Mutating a minibinder against a CHASE3 domain-containing protein

The target, a CHASE3 domain-containing protein from Gammaproteobacteria: MSGVTETRLKVYQATALFSVLFALVGFSYNVWRLEVTEHNSNVREASFELLLQLAELEQVVYAAHYDRDLERGSPRDGWVKVGLINDLSGTCGEAVVASAAVLKAVWSSNWAQMAEQSSATDAVVTAIDDTRAEVRAVLSTLN

The starting binder, an 87-residue miniprotein: RIIIIIIIIQIIIKRLKEQRQKIKKQERKYIKKEYKLIKIQKILSIIRIIKRTPKKTPKKRKRRKRLLKRAKKAKEDIKLMMKVMIK

In silico complex, binder last:
Amino acid sequence: MSGVTETRLKVYQATALFSVLFALVGFSYNVWRLEVTEHNSNVREASFELLLQLAELEQVVYAAHYDRDLERGSPRDGWVKVGLINDLSGTCGEAVVASAAVLKAVWSSNWAQMAEQSSATDAVVTAIDDTRAEVRAVLSTLN
Amino acid sequence: RIIIIIIIIQIIIKRLKEQRQKIKKQERKYIKKEYKLIKIQKILSIIRIIKRTPKKTPKKRKRRKRLLKRAKKAKEDIKLMMKVMIK
Repeated sequence: MSGVTETRLKVYQATALFSVLFALVGFSYNVWRLEVTEHNSNVREASFELLLQLAELEQVVYAAHYDRDLERGSPRDGWVKVGLINDLSGTCGEAVVASAAVLKAVWSSNWAQMAEQSSATDAVVTAIDDTRAEVRAVLSTLN
Repeated sequence: RIIIIIIIIQIIIKRLKEQRQKIKKQERKYIKKEYKLIKIQKILSIIRIIKRTPKKTPKKRKRRKRLLKRAKKAKEDIKLMMKVMIK
């Protein structure tokens, strides 16, 4: 009588311990999977914004140079967009960070001359295209 | 008797929590999709601006070549963004 009751209590205790261990393993896996999924979603969102900001920066460059329209091609707007591109680049990985840093350097050296000089405009557009290529590469590799 | 009632209540609570999690997940998915569509719409508006730009400057030929290149780049980006959204 006592041996059977004691055995059933030990089985309950073992079952409860095993269930807690399974719950901990399952919870740990779910937390890890949620972090990976959230990271990829954040990279995707940042990449979409980067593509938009790069397109808008190129529009600023061409408005300043070809249209002679300093309201649409304001260097001030260009600086804001370059800053935002650099801020967003950290989410997308080191290749995008490096290309965004190059774009910022090229913009800094050429923004004053790009309205007048084709070479300054071409340098900025090349840096934009290089950054765009890196962002597109990140987007193409995401699940 | 009392143990059975406790178990049934816990099962019901677990199912309610699962339903709330599913609804929240679907809501976040809709919100994220809407933001992505807004960005695509903004890039489409850049293409529209390119088409409306007058062509009367002395840089007309080089400007037209650049405008076509910009429009092509924007269309390629939209295609990639739409492909990523469908996944």

The site is mostly helical. It includes the target's nonpolar Phe48, Leu51, Leu52 and Leu139, the aromatic Tyr62 and Tyr66, and charged residues such as Glu45, Glu58, Arg132 and Arg136. The binder lays two helices against it. All structures and binding outcomes here are computed predictions, not measurements. Mutations are always in the binder, and the partners a binder residue touches always belong to the target. Each design is built from and compared with the incumbent, the best design so far.

How does D77E+K87D change affinity for the target? The binder's Asp77, in helix 2, packs against Leu51 and Arg132 and forms salt bridges with Arg132 and Arg136. Its terminal Lys87 only grazes Leu142.

Result: Predicted affinity falls sharply, and no reliable pose emerges. Glutamate keeps the charge but is a carbon longer, so it may fit the arginines poorly, although the charge reversal at position 87 could also be responsible. The starting design remains the incumbent.

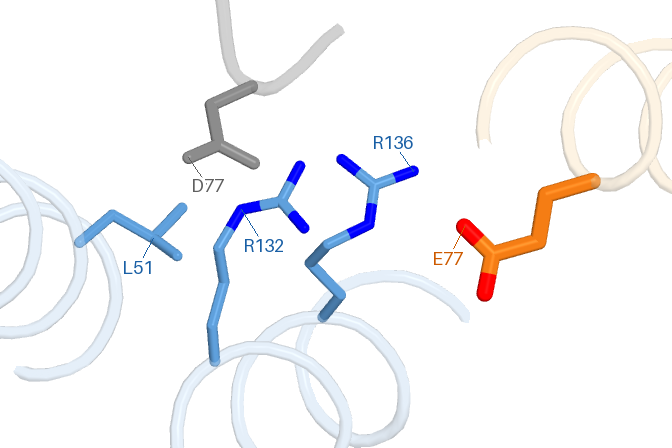
D77E overlaid on the incumbent's pose near the target's Leu51, Arg132 and Arg136, with the old side chain gray, the new one orange and target residues blue. Here and below, any dashes link polar atoms that lie close in one sampled model; the text follows the consensus of the predictions, so the two can differ.

What's the binding verdict on I6P+K36R? Both positions are in the binder's helix 1. Ile6 has no lasting partner, while Lys36 rests on Phe48 and the like-charged Arg44.

Result: Favorable, with stronger binding predicted. Arg36 keeps those contacts and adds a salt bridge to Glu45, and the binder's Ile40 now packs on Phe48, though Lys73 and Glu76 each lose a bond to the target's Arg132. Pro6 stays clear of the target. Arginine's broad charged tip is the likelier cause, but neither mutation is tested alone. Both carry forward.

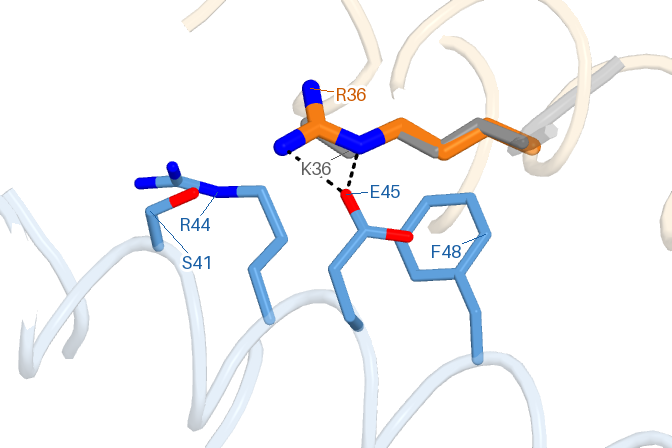
K36R beside the target's Ser41, Arg44, Glu45 and Phe48.

Would R66E leave the binder binding any differently from the incumbent? The binder's Arg66, in helix 2, packs against and hydrogen-bonds to the target's Tyr66 and forms a salt bridge with Asp122.

Result: No, predicted binding is essentially the same. Glu66 gives up the salt bridge but lies against Tyr62 and Tyr66, hydrogen-bonding to Tyr62. The bridge therefore seems dispensable, at least when the side chain still meets the rings. The incumbent stays.

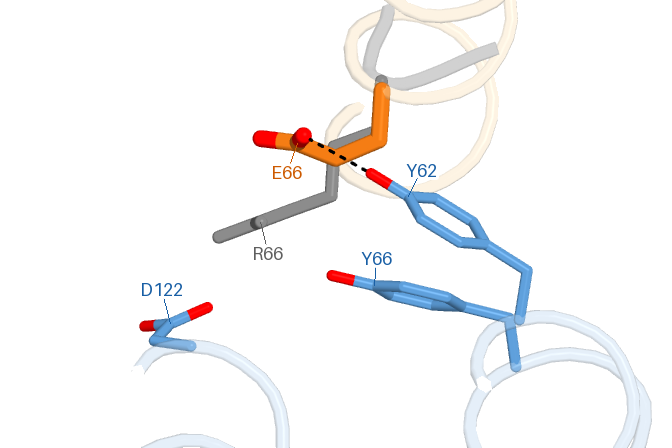
R66E with the target's Tyr62, Tyr66 and Asp122.

What does R36V+E76K do to affinity? The binder's Arg36 lies across Arg44, Glu45 and Phe48 and pairs with Glu45. Its Glu76, in helix 2, makes a hydrogen bond to Arg136 that involves the backbone.

Result: It is predicted to lower affinity greatly, with no dependable pose. Valine is short and cannot form a salt bridge, while Lys76 would bring positive charge toward the target's arginines. Either could do the damage, and both are dropped.

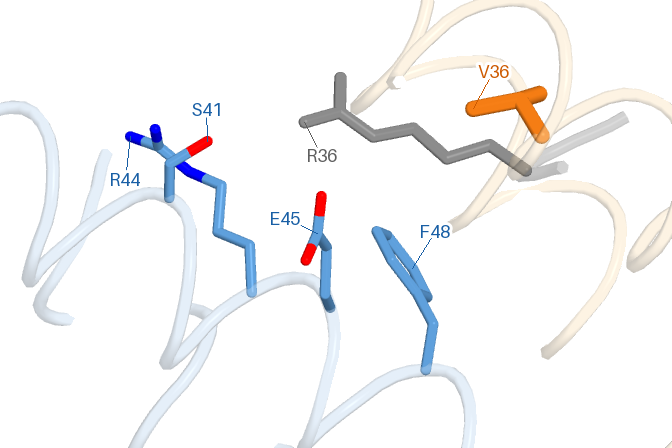
R36V near the target's Ser41, Arg44, Glu45 and Phe48.

What's the verdict on D77G? The binder's Asp77 sits against Leu51 and bridges Arg132 and Arg136.

Result: Unfavorable, with far weaker predicted binding and no trustworthy placement on the target. This single mutation shows that position 77 matters. Glycine removes the carboxylate and also tends to destabilize helices, so the loss may reflect both effects. Asp77 stays.

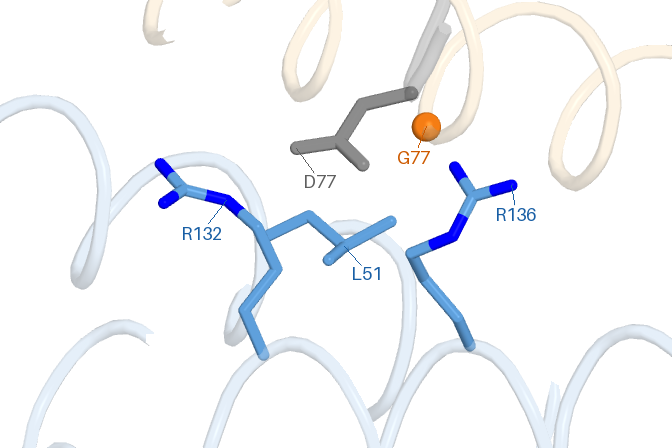
D77G overlaid on the incumbent's pose, with the target's Leu51, Arg132 and Arg136.

Would D77G+L80K bind any differently from the incumbent? Along with Asp77 and its arginine pairing, this replaces the binder's Leu80, which packs on Arg136 and Leu139 a helical turn away.

Result: Yes, much more weakly in the prediction, and the pose is again uncertain. Lysine would put a positive charge beside Arg136 and a nonpolar leucine, but D77G alone already causes a loss like this, so the effect of L80K is unknown. Neither is kept.

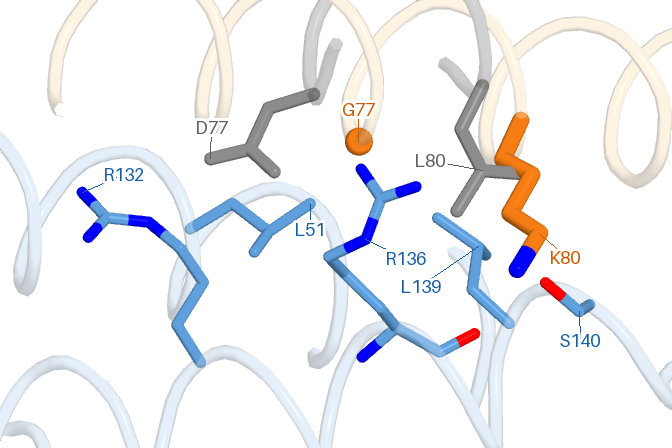
D77G+L80K overlaid on the incumbent's pose, with the target's Leu51, Arg132, Arg136, Leu139 and Ser140.

How does R70Q change affinity? The binder's Arg70, in helix 2, packs against Glu58.

Result: It raises predicted affinity. Gln70 hydrogen-bonds to Gln59 and the backbone of Ala55 while packing on Glu58, Gln59 and Tyr62. Nearby, the binder's Ile43 reaches Leu51, and its Leu67 eases off Tyr62. Arginine had no salt bridge here, and a shorter amide that both donates and accepts hydrogen bonds appears to fit better. This design becomes the incumbent.

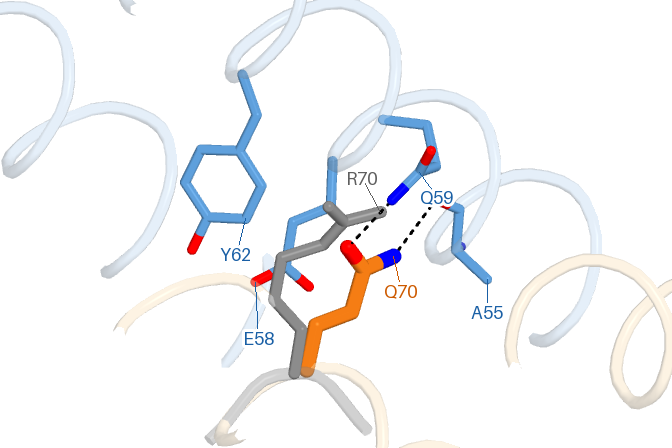
R70Q among the target's Ala55, Glu58, Gln59 and Tyr62.

What's the binding verdict on L67I? The binder's Leu67, in helix 2, just brushes Gln59 and Tyr62.

Result: Unfavorable, with much weaker binding predicted. Ile67 has no consistent partner, and the binder's Ile43 loses Leu51. Such small contact changes do not explain so large a drop. Isoleucine branches next to the backbone and might disturb how the helices sit. Leu67 is retained.

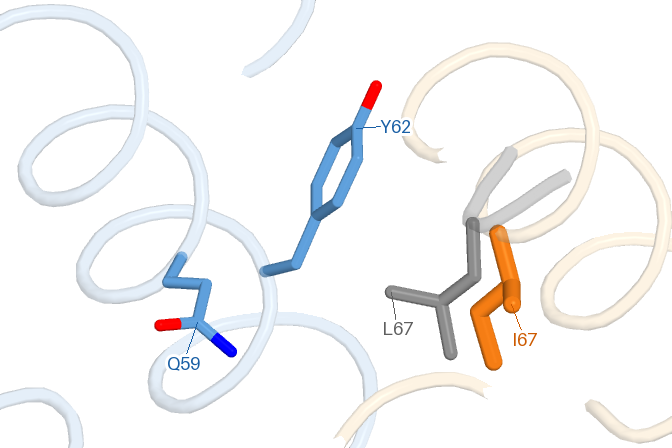
L67I near the target's Gln59 and Tyr62.

Would K25R+K39E alter binding? In the binder's helix 1, Lys25 has no regular contact with the target. Lys39 forms salt bridges with Glu45 and Glu49, hydrogen-bonds to the Glu45 backbone, and packs on Phe48, Glu49 and Leu52.

Result: Yes, the model has it binding far more weakly. Glu39 keeps the packing but loses the bridges and hydrogen bond, and now faces the like-charged Glu49. The binder's Glu76 also loses a salt bridge to Arg136. Arg25 still has no partner, so the charge reversal is the probable, though unisolated, cause. The incumbent stands.

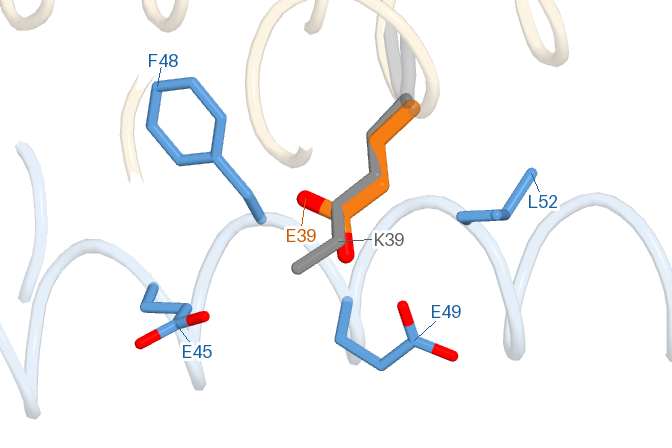
K39E with the target's Glu45, Phe48, Glu49 and Leu52.

How does I49R+V84H affect affinity? The binder's Ile49, in helix 1, makes no sustained contact. Its Val84, late in helix 2, packs on Arg44 and Leu139.

Result: Predicted affinity rises. Arg49 hydrogen-bonds to Gln59, despite coming near the target's Arg72. His84 adds packing on Phe48 and Leu142 and hydrogen bonds to Arg44 and the Leu139 backbone, and the binder's Lys87 settles on Arg44. Histidine's polar ring plausibly suits this mixed patch, but both mutations add contacts, so the credit cannot be divided. Both enter the incumbent.

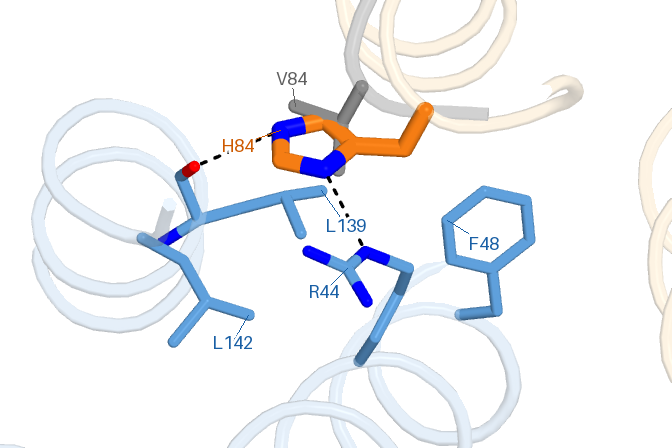
V84H among the target's Arg44, Phe48, Leu139 and Leu142.

What's the verdict on K32H+R63K? The binder's Lys32, in helix 1, hydrogen-bonds to Ser41. Its Arg63, in helix 2, packs on Tyr66 and Asp67 and forms a salt bridge with Asp67.

Result: Indifferent, with no real change in predicted binding. His32 keeps the hydrogen bond and also touches Glu45. Lys63 keeps the packing and the bridge, though it sits near the target's Arg72. Each replacement seems able to do the old job, and the incumbent is unchanged.

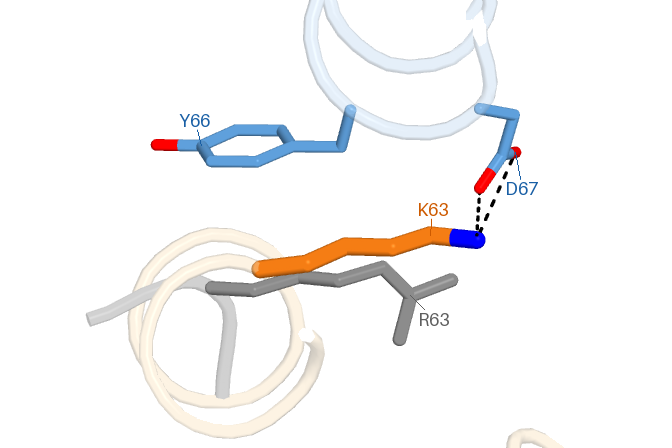
R63K beside the target's Tyr66 and Asp67.

Would R66K make a difference to binding? The binder's Arg66 now lies against the target's Tyr62 and Tyr66 and pairs with Asp122.

Result: No, essentially none is predicted. Lys66 preserves these contacts, while the binder's Lys62 slips off Tyr66. Together with the earlier glutamate, this suggests that packing against the rings counts for more than charge here. Arg66 stays.

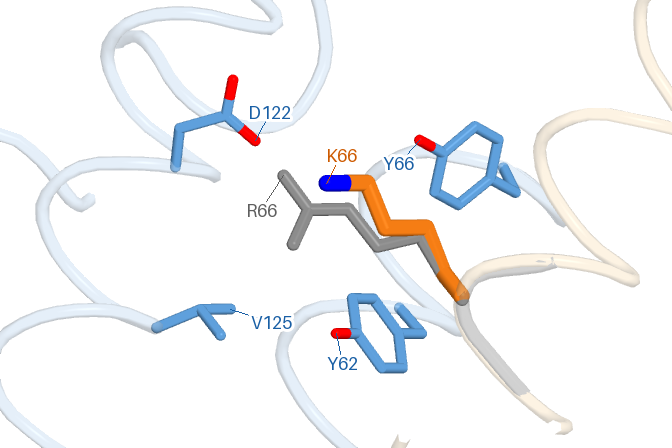
R66K with the target's Tyr62, Tyr66, Asp122 and Val125.

How does R49M+K73Q change affinity? The binder's Arg49 hydrogen-bonds to Gln59. Its Lys73, in helix 2, forms salt bridges with Glu58 and Asp129, packs on the like-charged Arg132, and has a backbone hydrogen bond with Arg136.

Result: It lowers predicted affinity steeply. Met49 hardly reaches Gln59. Gln73 hydrogen-bonds to Arg132 but loses both salt bridges, and the binder's Lys69 picks up Asp129 instead. Leaving Glu58 without its lysine may be costly, although the lost hydrogen bond at position 49 could contribute too. Both mutations are discarded.

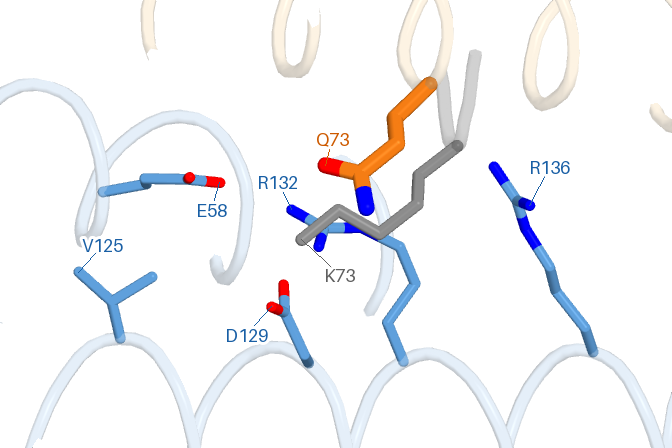
K73Q among the target's Glu58, Val125, Asp129, Arg132 and Arg136.

What's the binding verdict on I46A+R66E? The binder's Ile46, in helix 1, packs on Ala55, Glu56 and Gln59, while its Arg66 meets the two tyrosines and Asp122.

Result: Unfavorable, with far weaker predicted binding and no credible pose. R66E was tolerated in an earlier incumbent, so suspicion falls on alanine being too small to replace Ile46. However, I46A is not tested alone, and the two may act together. The incumbent holds.

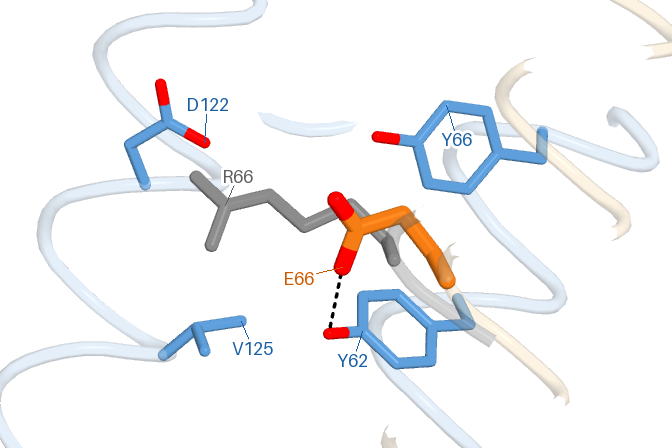
R66E near the target's Tyr62, Tyr66, Asp122 and Val125.

Would K17S+I43L bind differently from the incumbent? Both are in the binder's helix 1, where Lys17 has no stable partner and Ile43 packs on Leu52.

Result: No, computed binding is about equal. Ser17 stays off the target, and Leu43 covers Leu52 much as isoleucine does, presumably because it is equally large and nonpolar. Neither is adopted.

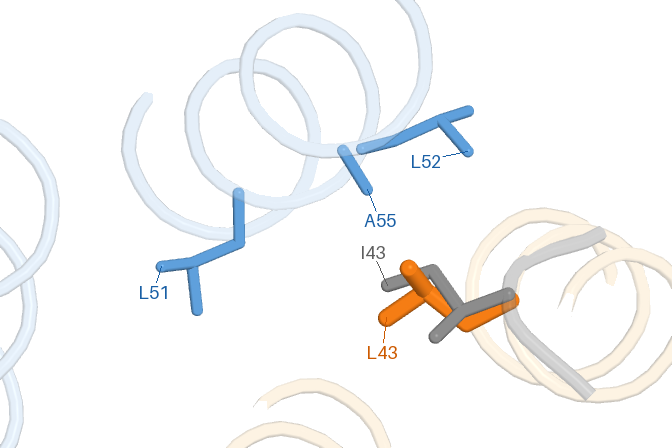
I43L beside the target's Leu51, Leu52 and Ala55.

What does R36W+K87V do to affinity? The binder's Arg36 packs on Arg44, Glu45 and Phe48 and bridges to Glu45, and its Lys87 leans on Arg44.

Result: Predicted affinity falls. Trp36 touches the same residues but cannot form the salt bridge, and Val87 loses hold of the target. The binder's Lys39 also comes off Leu52, and its Ile40 off Phe48. Bulk may be a poor substitute for charge at position 36, though the mutations are not separated. The incumbent is kept.

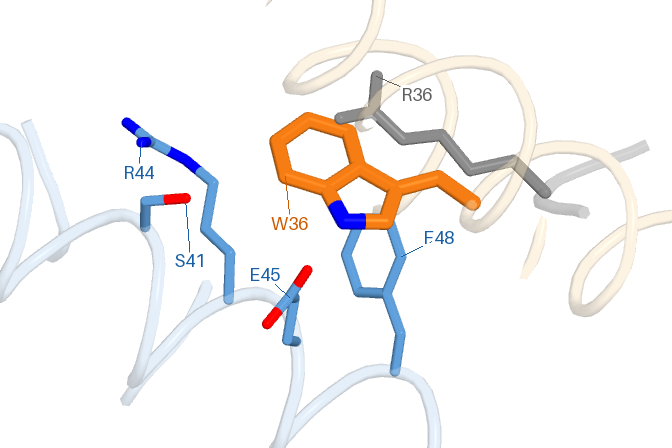
R36W with the target's Ser41, Arg44, Glu45 and Phe48.

What's the verdict on I43L alone? The binder's Ile43 rests on Leu52.

Result: Indifferent, with predicted binding about the same. Leu43 keeps that contact. The binder's Ile40 loses Phe48 and its Ile46 loses Glu56, while its Lys87 gains Asn143. Either isomer seems to serve, and Ile43 stays.

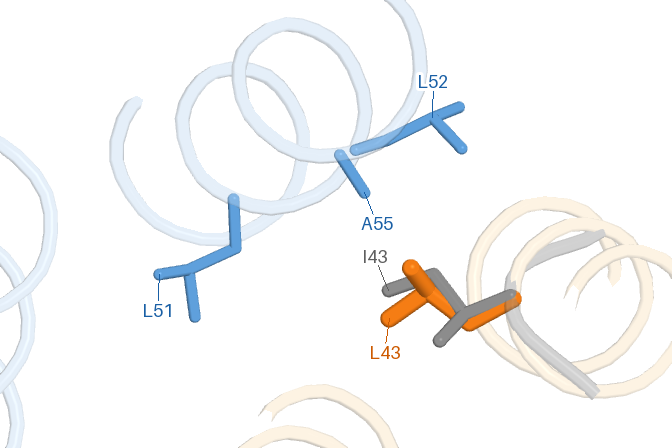
I43L with the target's Leu51, Leu52 and Ala55.

The best design overall carries I6P+K36R+I49R+R70Q+V84H. It is predicted to bind far better than the start, and its interface is modeled with confidence.

Its sequence: RIIIIPIIIQIIIKRLKEQRQKIKKQERKYIKKEYRLIKIQKILSIIRRIKRTPKKTPKKRKRRKRLLKQAKKAKEDIKLMMKHMIK

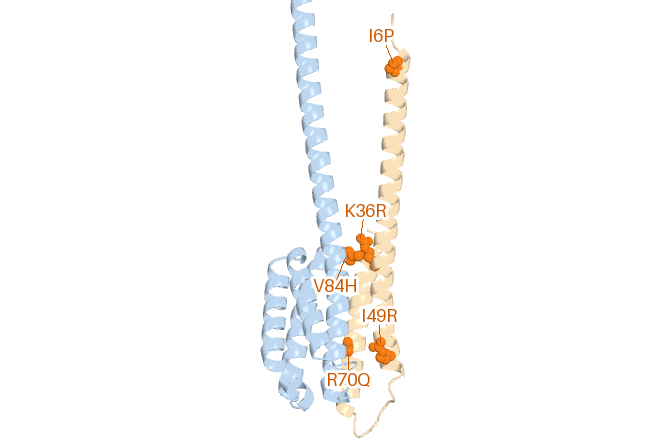
The final complex, with the target pale blue, the binder pale orange and side chains that differ from the start as orange spheres.

The predictions favor a binder that covers the target's nonpolar patch and matches the charges around it. The binder's Ile40, Ile43, Ile46, Leu80 and Met81 cover Phe48, Leu51, Leu52, Ala55 and Leu139, with leucine also acceptable at position 43. Single mutations give the firmest support to aspartate at 77, facing Arg132 and Arg136, glutamine at 70, beside Ala55 and Gln59, and leucine at 67.

Paired mutations point less certainly to arginine at 36 and lysine at 39 for the target's Glu45 and Glu49, lysine at 73 for Glu58 and Asp129, and arginine at 49 and histidine at 84 for added hydrogen bonds. Binder positions 32, 63 and 66 appear more forgiving. The predictions argue against glycine at 77 and isoleucine at 67 and, more tentatively, against lengthening Asp77, shrinking Ile46, or removing positive charge at 36, 39 or 73.